Mutating a minibinder against a CoA-binding protein

The target was a CoA-binding protein from unclassified Chloroflexota, possibly a single domain of it.

Target sequence: MTTQIIDETIQEAVDNKVWALVGASTNPDKYGNIILHNLTNAGYKVYPINPNAQEIDGIPCYPNLSALPEKPSVVDFVVPAKLSIPFLEETARLGISVVWFQPGAESPENIGKAQELGLKVIHNTCAMVEKSRRNWQ

Starting sequence of the 86-residue minibinder: QSSSSSSSEQREEYLKNIKSILEELLEKNPKNKPVIEELLEEVEEMPEEFAKAEDDDDDDDDDDFDYKYNKPLYKFYIRIDKLLKQ

Structure prediction before any mutation:
């Protein structure tokens, strides 16, 4: 894994405006709420995934990726690393190629699993900042 | 108290990323130089804060879908994003 390959993957991710956010939250103090609004306000179409919620701040929320009305280009994770594994398998089955683990959502295990499934993995950085700094003028 | 080397290595990777972003901002946004320099100084203090936050986050809801996160790290990224939106 080189910095150049990760940077190209990040660019691909932020250039595609349809995302799923696994771990989106109704709690405005949690990252899963903050990043949902940050991306939505920047013009991204973000599908919240949380089996414990039917909607988040007026946005319909889905229990899994298979329930989505369209295929996202990026699956962004803000869940405990152990809970990501079934979603990674689902991501691969649906032909979605890019996953992003937000700070604290990654582990050696889920990174390794994603790579084993052939997914492009982004970690060690924040989607909000990477989106903003690439459009900053 | 020493923590796991894998956790310490993960924190170092985030700090490298944050430093790289701040150095780019310093070059591109000289109007905000004092704020950016303050953030760079804070990065030097963050390894201790990150370690403390991980210990405090070993709490009651490991099975919840809402994940534990390192609050000092996230707050730092939020501050950077706010600067980028100016």
């Amino acid at each position: 894994m080189t910095t150049q390959i990760i940077d190209e993957t990040i660019q691909e991710a932020v250039d595609n405006k349809v995302w799923a956010l696994v771990g989106a939250s109704t709690n405005p103090d949690k990252y899963g709420n903050i990043i949902l609004h940050n991306l939505t306000n920047a013009g991204y179409k973000v599908y919240p995934i949380n089996p414990n919620a039917q909607e988040i701040d007026g946005i319909p929320c889905y229990p899994n990726l298979s329930a989505l009305p369209e295929k996202p280009s990026v699956v962004d994770f803000v869940v405990p690393a152990k809970l990501s594994i079934p979603f990674l398998e689902e991501t691969a089955r649906l032909g979605i190629s890019v996953v992003w683990f937000q700070p604290g959502a990654e582990s050696p295990e889920n990174i390794g699993k994603a790579q084993e499934l052939g997914l492009k993995v982004i970690h060690n950085t924040c989607a909000m900042v990477e989106k903003s700094r690439r459009n900053w003028q | 108290q020493s923590s796991s080397s894998s956790s310490s290595e993960q924190r170092e990777e985030y700090l490298k990323n944050i430093k790289s972003i701040l150095e780019e901002l310093l070059e591109k946004n000289p109007k905000n130089k004092p704020v950016i320099e303050e953030l760079l100084e804070e990065v030097e203090e963050m390894p201790e804060e990150f370690a403390k936050a991980e210990d405090d986050d070993d709490d009651d809801d490991d099975d919840d879908f809402d994940y534990k996160y390192n609050k000092p790290l996230y707050k730092f990224y939020i501050r950077i994003d706010k600067l980028l939106k100016q």

All structures and outcomes here came from computed predictions, and no affinity was measured.

The first variant carried Y77→L in the binder's third helix, and the mutation appeared, in the prediction, to compromise binding. The tyrosine had rested against the target's P103, C126 and V129. Leucine kept C126 and V129 but no longer reached P103, which suggested that this largely nonpolar patch suited a longer, flatter side chain. The starting design remained the parent sequence, the best so far and the one to which further mutations were applied.

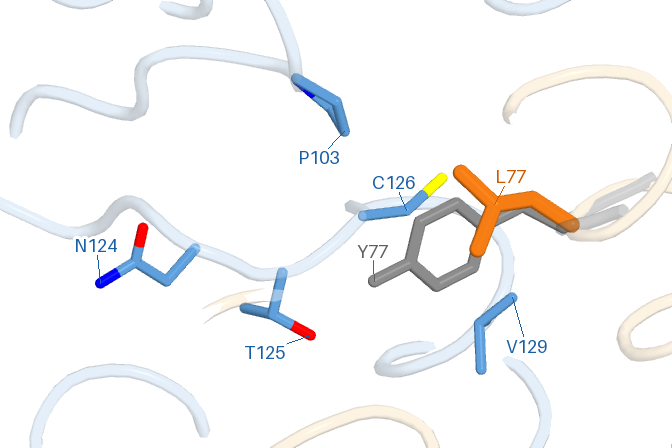
Y77→L near the target's P103, C126 and V129, with the old side chain in gray, the new one in orange and target residues in blue. Here and below, any dashes link polar atoms that lie close in one sampled model; the text goes by what most predictions agree on, which may be fewer bonds.

What Y69→H and D81→G together produced was weaker predicted binding. Both sites lay in the third helix. The binder's Y69 had touched the target's K30 and hydrogen-bonded to the backbone of D29, whereas histidine made no lasting contact. The binder's D81 had hydrogen-bonded to the target's N38 and S132, and glycine, which has no side chain and tends to destabilize helices, only grazed the surface. Either loss could have explained the result, and the pair was dropped.

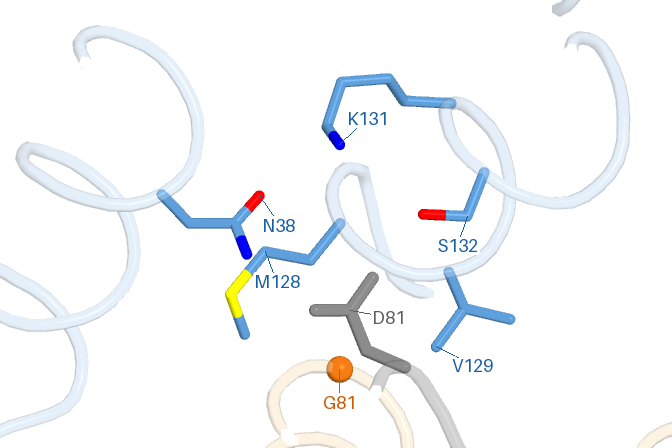
D81→G near the target's N38, M128 and S132.

For the variant with D64→E and L84→R, binding was expected to be on par with that of the parent sequence. Binder position 64, in a loop, only brushed the target's P80 and L83 with either acid. In the third helix, L84 had lain against the target's V129, S132, R133 and W136, and arginine retained S132 and W136. Its long aliphatic stem may have partly stood in for leucine. Neither mutation was kept.

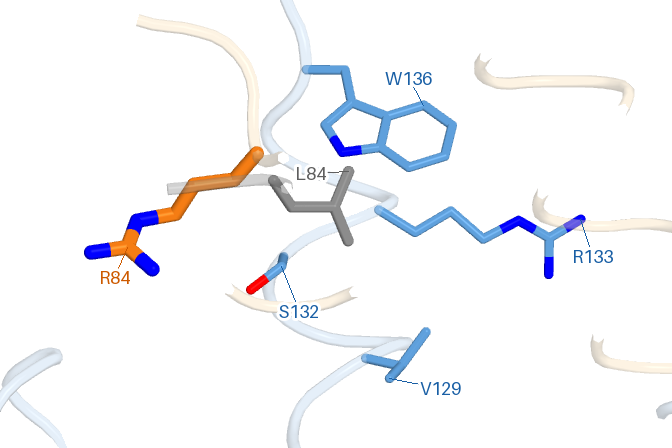
L84→R near the target's V129, S132, R133 and W136.

Predicted affinity after K68→H was essentially unchanged. This loop lysine had made no persistent contact with the target. Histidine settled against the target's P80, while the binder's neighboring Y69 lost its hydrogen bond to the backbone of target D29. The gain and loss may have offset each other, and the lysine stayed.

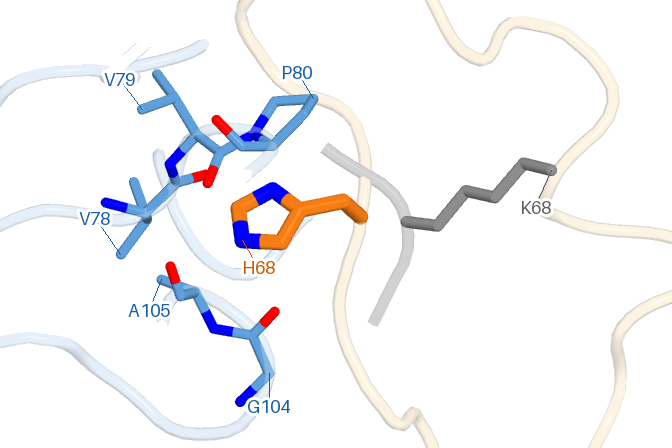
K68→H near the target's V79, P80 and G104.

Carrying Y74→T in its third helix, the binder was predicted to be no different in strength from the parent sequence. Threonine touched the target's Y31, as tyrosine had. In this background a small side chain apparently sufficed for that contact, but it offered no advantage and was not adopted.

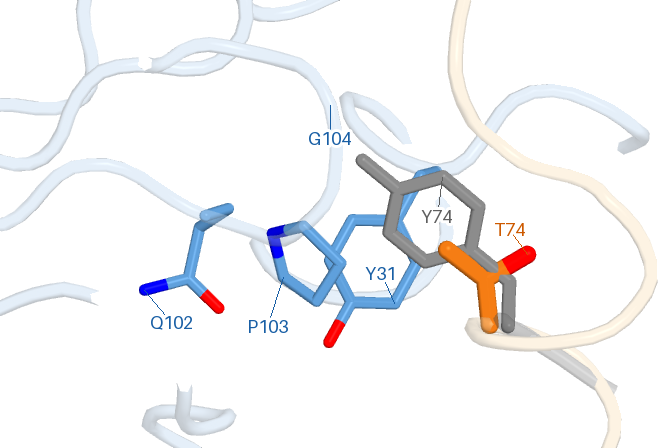
Y74→T near the target's Y31, Q102 and P103.

Following S6→D and N17→R, the target was predicted to be bound better than by the parent sequence. Binder position 6, in a loop, made no lasting contact before or after. In the first helix, N17 had hydrogen-bonded to the target's T125, and arginine instead formed salt bridges with the target's D7 and E130. A long, positive side chain suited these acids, although it also came near the positive R133. The salt bridges were the likeliest source of the gain, but neither mutation was tested alone. Both were carried forward in the new parent sequence.

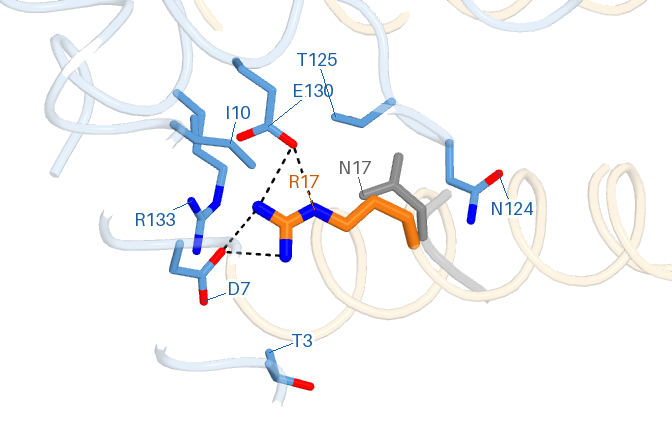
N17→R near the target's D7, T125, E130 and R133.

Y77→H appeared to compromise binding in the model. Histidine preserved the tyrosine's contacts with the target's P103, C126 and V129 and added a hydrogen bond to Y31, so the local contacts did not explain the decline. Elsewhere, the binder's Y14 lost its hydrogen bonds to target G104 and E106. Taken with the leucine result, this suggested that merely reaching P103 was insufficient and that the larger tyrosine ring seated the binder better. Y77 was retained.

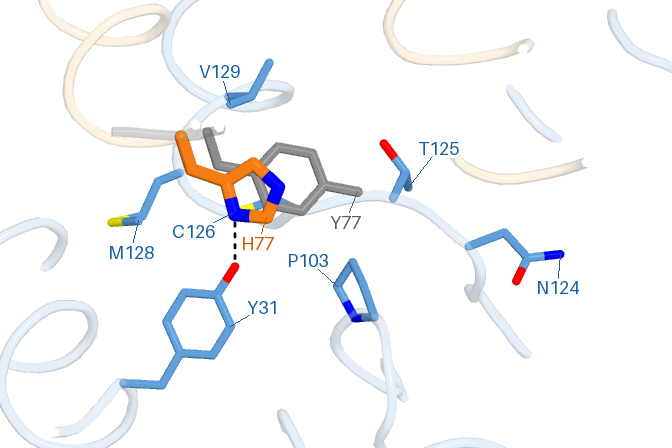
Y77→H near the target's Y31, P103, C126 and V129.

What L84→Y produced was tighter predicted binding, and as a lone mutation it could take the credit. Tyrosine gave up leucine's contact with the target's V129 while staying against S132, R133 and W136. The gain therefore involved no new partner. A plausible reading was that a broad aromatic ring fitted better beside the flat side chains of arginine and tryptophan. This variant became the parent sequence.

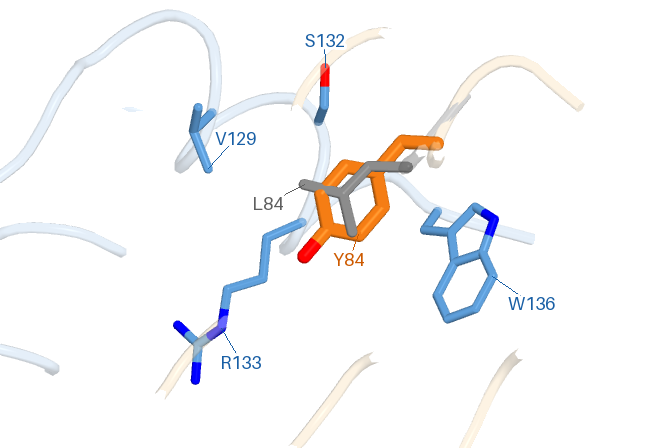
L84→Y near the target's S132, R133 and W136.

With K28→R in the first helix, binding was expected to match that of the parent sequence. Both residues leaned on the target's W136. Each offers a long stem and a positive tip, features that suit a tryptophan ring, so they seemed interchangeable here. The mutation was not kept.

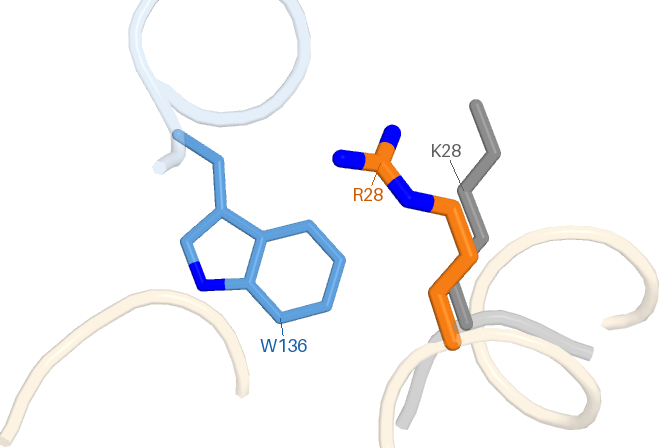
K28→R beside the target's W136.

Predicted affinity after Q10→Y and N32→D was reduced. In the binder's first helix, Q10 had hydrogen-bonded to the target's E106 and N124. Tyrosine lay against E106, P108 and I111 but made neither bond, and the added nonpolar contact may have been poor compensation. Binder loop position 32 had no stable contact in either form, though an indirect effect could not be excluded. Both mutations were discarded.

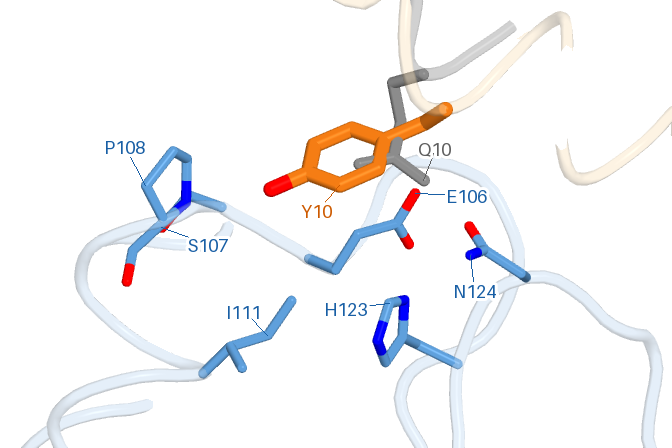
Q10→Y near the target's E106, P108, I111 and N124.

Carrying E44→D, the binder was modelled as about equal in strength to the parent sequence. This second-helix position did not engage the target with either residue, and shortening the side chain preserved its charge. The parent sequence stayed as it was.

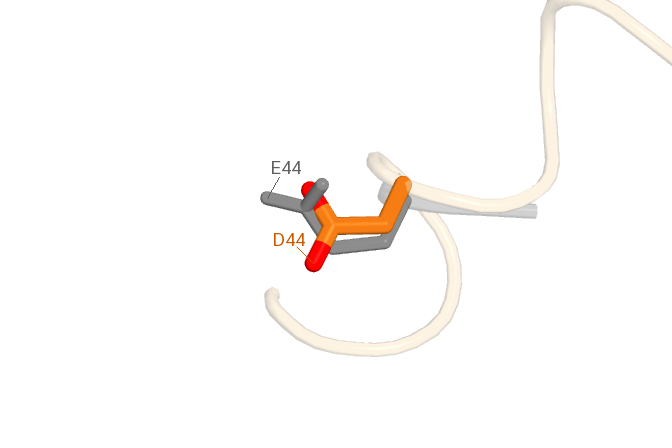
E44→D, with no target residue close enough to be drawn.

Following E13→L and Y77→L, the target was predicted to be bound less well than by the parent sequence. In the first helix, leucine at 13 made firmer contact with the target's N124, which glutamate had only skimmed. Leucine at 77 again failed to reach target P103. The binder also moved on the target, and its Q10 lost the hydrogen bonds to E106 and N124. The earlier Y77→L result made that mutation the main suspect, leaving the effect of E13→L unknown. Neither was retained.

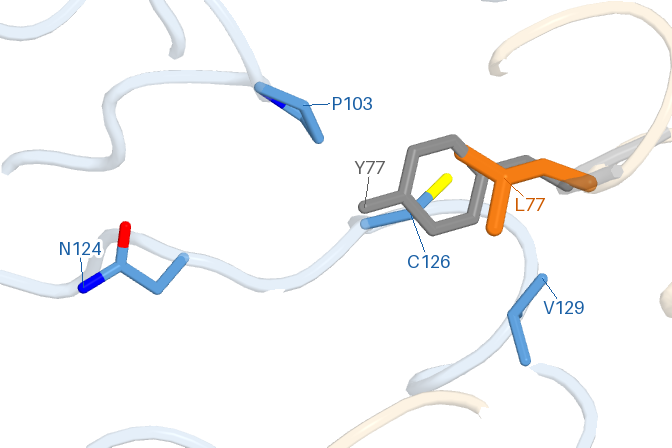
Y77→L, made alongside E13→L, near the target's P103, C126 and V129.

R79→K appeared neutral for predicted binding. Although it lay in the third helix among interface residues, position 79 made no sustained target contact with either positive side chain. A backbone hydrogen bond from binder K71 to target Y31 disappeared without evident cost. The arginine stayed.

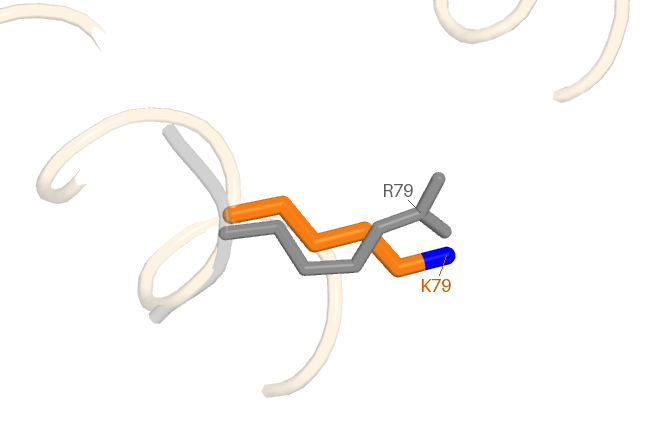
R79→K, with no target residue near enough to be shown.

What Y14→E and Y84→W produced was weaker predicted binding. In the first helix, Y14 had lain against the target's P103, E106 and N124 and hydrogen-bonded to E106 and the backbone of G104. Glutamate kept only the P103 and N124 contacts, and the binder shifted. Tryptophan at 84 touched the same target residues as tyrosine, S132, R133 and W136. The contacts thus pointed toward position 14, where a negative charge might have been repelled by E106, but the effects could not be separated. The pair was dropped.

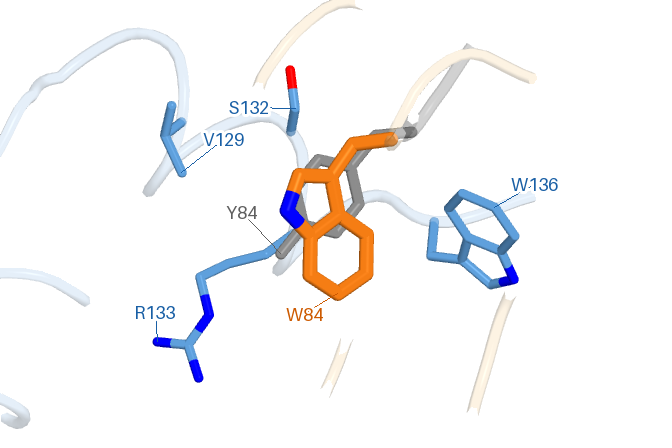
Y84→W, made alongside Y14→E, near the target's S132, R133 and W136.

For the Y14→R variant, binding was expected to be on par with that of the parent sequence. Arginine replaced the tyrosine's whole network with a hydrogen bond to the target's N124. The binder repositioned, and its S5 picked up contacts with target E106 and S107, perhaps in compensation. The tyrosine was therefore not indispensable. If glutamate had done harm at this position, its charge was a better explanation than the missing ring. Y14 remained in the parent sequence.

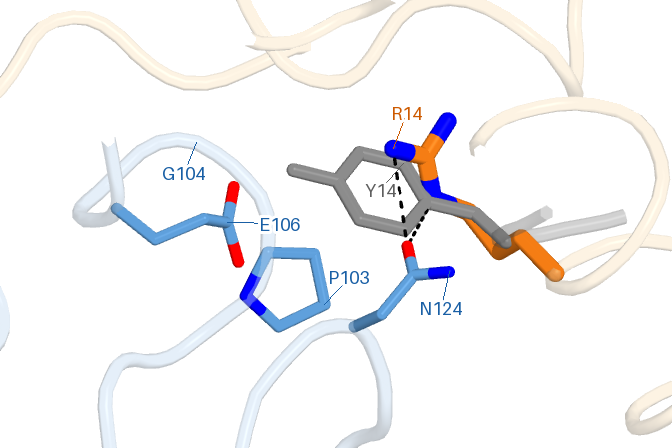
Y14→R near the target's P103, G104, E106 and N124.

Predicted affinity after Y77→L, now made alone in the current parent sequence, was reduced. Leucine once more held the target's C126 and V129 but not P103. The binder settled differently, and its Y14 lost the hydrogen bond to target G104 and its packing against E106. The preference for tyrosine thus survived the changes at positions 6, 17 and 84, and Y77 was kept.

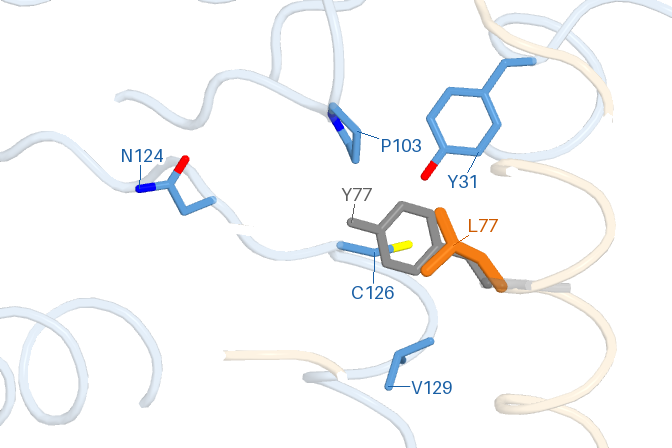
Y77→L near the target's Y31, P103, C126 and V129.

Carrying E24→W and D81→M, the binder was predicted to be far weaker than the parent sequence. In the first helix, E24 had formed a salt bridge with the target's R133, whereas tryptophan simply lay against R133 and W136. The binder's D81 had hydrogen-bonded to target N38 and S132 and paired with K131, whereas methionine touched M128 and V129. The binding position also changed. Nonpolar contact seemed unable to replace acids that complemented this positive, polar part of the target, though each mutation's share was unknown. Both were rejected.

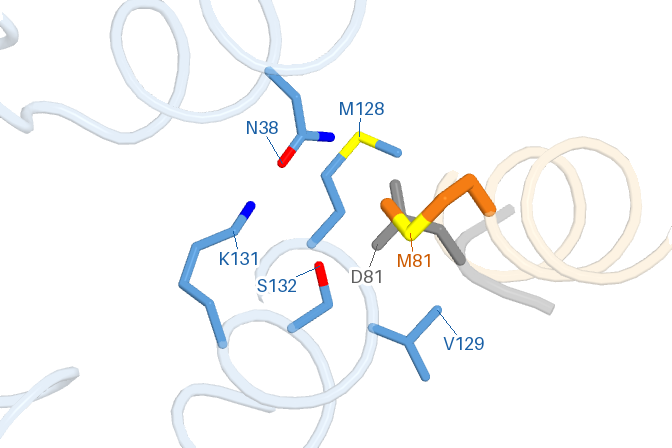
D81→M, made alongside E24→W, near the target's N38, M128, V129, K131 and S132.

Following E24→I and Y84→L, the target was expected to be bound worse than by the parent sequence. Isoleucine lost the salt bridge to the target's R133 and made only glancing contact with R133 and W136. Leucine at 84 regained target V129 and added a backbone hydrogen bond to W136 as the binder shifted. Since this reversal undid an earlier predicted gain, it could have accounted for the decline alone, so the cost of losing E24 remained uncertain. Neither mutation was carried forward.

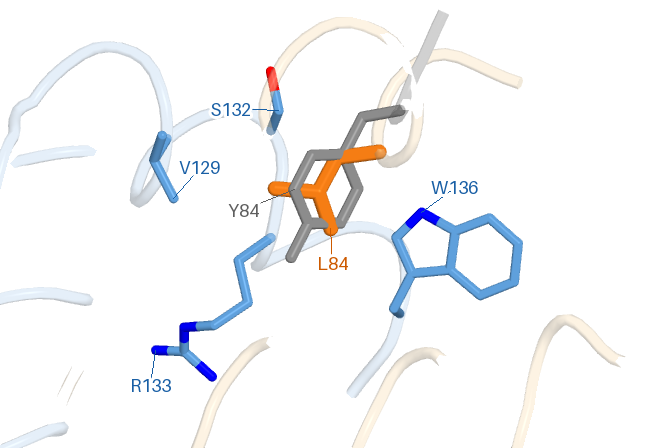
Y84→L, made alongside E24→I, near the target's V129, S132, R133 and W136.

F65→N, in the loop before the third helix, appeared to compromise modelled binding. Phenylalanine had nestled among the target's Y31, V78, V79, P80, G104 and A105, while asparagine scarcely reached P80. The binder's adjacent D66 also lost its contacts with target Y31. A small polar side chain presumably could not fill this mostly nonpolar site or hold the loop there, and F65 was retained.

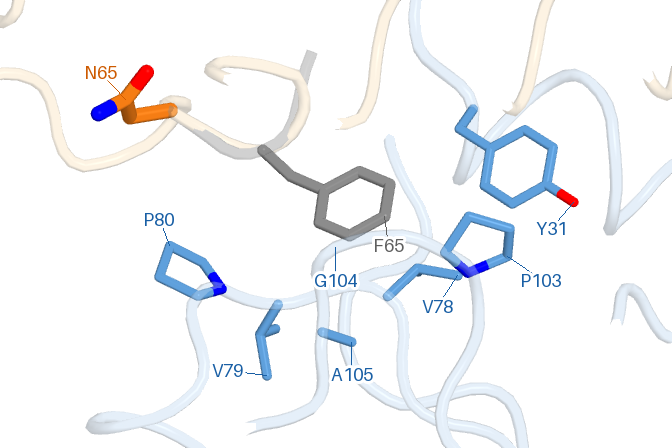
F65→N near the target's Y31, V78, V79, P80, G104 and A105.

The best design overall carried S6→D, N17→R and L84→Y. It was predicted to bind far better than the starting design, with a confidently modelled interface.

Final sequence: QSSSSDSSEQREEYLKRIKSILEELLEKNPKNKPVIEELLEEVEEMPEEFAKAEDDDDDDDDDDFDYKYNKPLYKFYIRIDKLYKQ

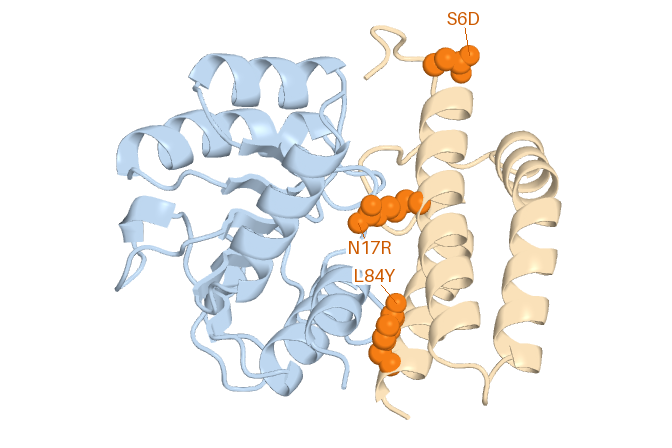
The final complex, with the target in pale blue, the binder in pale orange and the side chains that differ from the start as orange spheres.

For this target, the predictions most clearly favored aromatic side chains at binder positions 65, 77 and 84, each supported by a single mutation. Phenylalanine at 65 occupied the nonpolar site around the target's V79 and P80, although its exact placement varied between models. Tyrosine at 77 spanned target P103, C126 and V129, and tyrosine at 84 lay against S132, R133 and W136.

The predictions also favored complementary polar groups, on the less certain evidence of paired mutations. These were arginine at binder position 17 for the target's D7 and E130, glutamate at 24 for R133, aspartate at 81 for N38, K131 and S132, and glutamine at 10 for E106 and N124. Binder position 14 accepted tyrosine or arginine, and the substitutions tried at 28, 44, 68, 74 and 79 made little difference.

On these predictions, the changes to avoid were leucine or histidine at 77, a small polar residue at 65 and a return to leucine at 84. An acid at 14 also looked unfavorable, and the large predicted loss came from replacing the acids at both 24 and 81 with bulky nonpolar residues.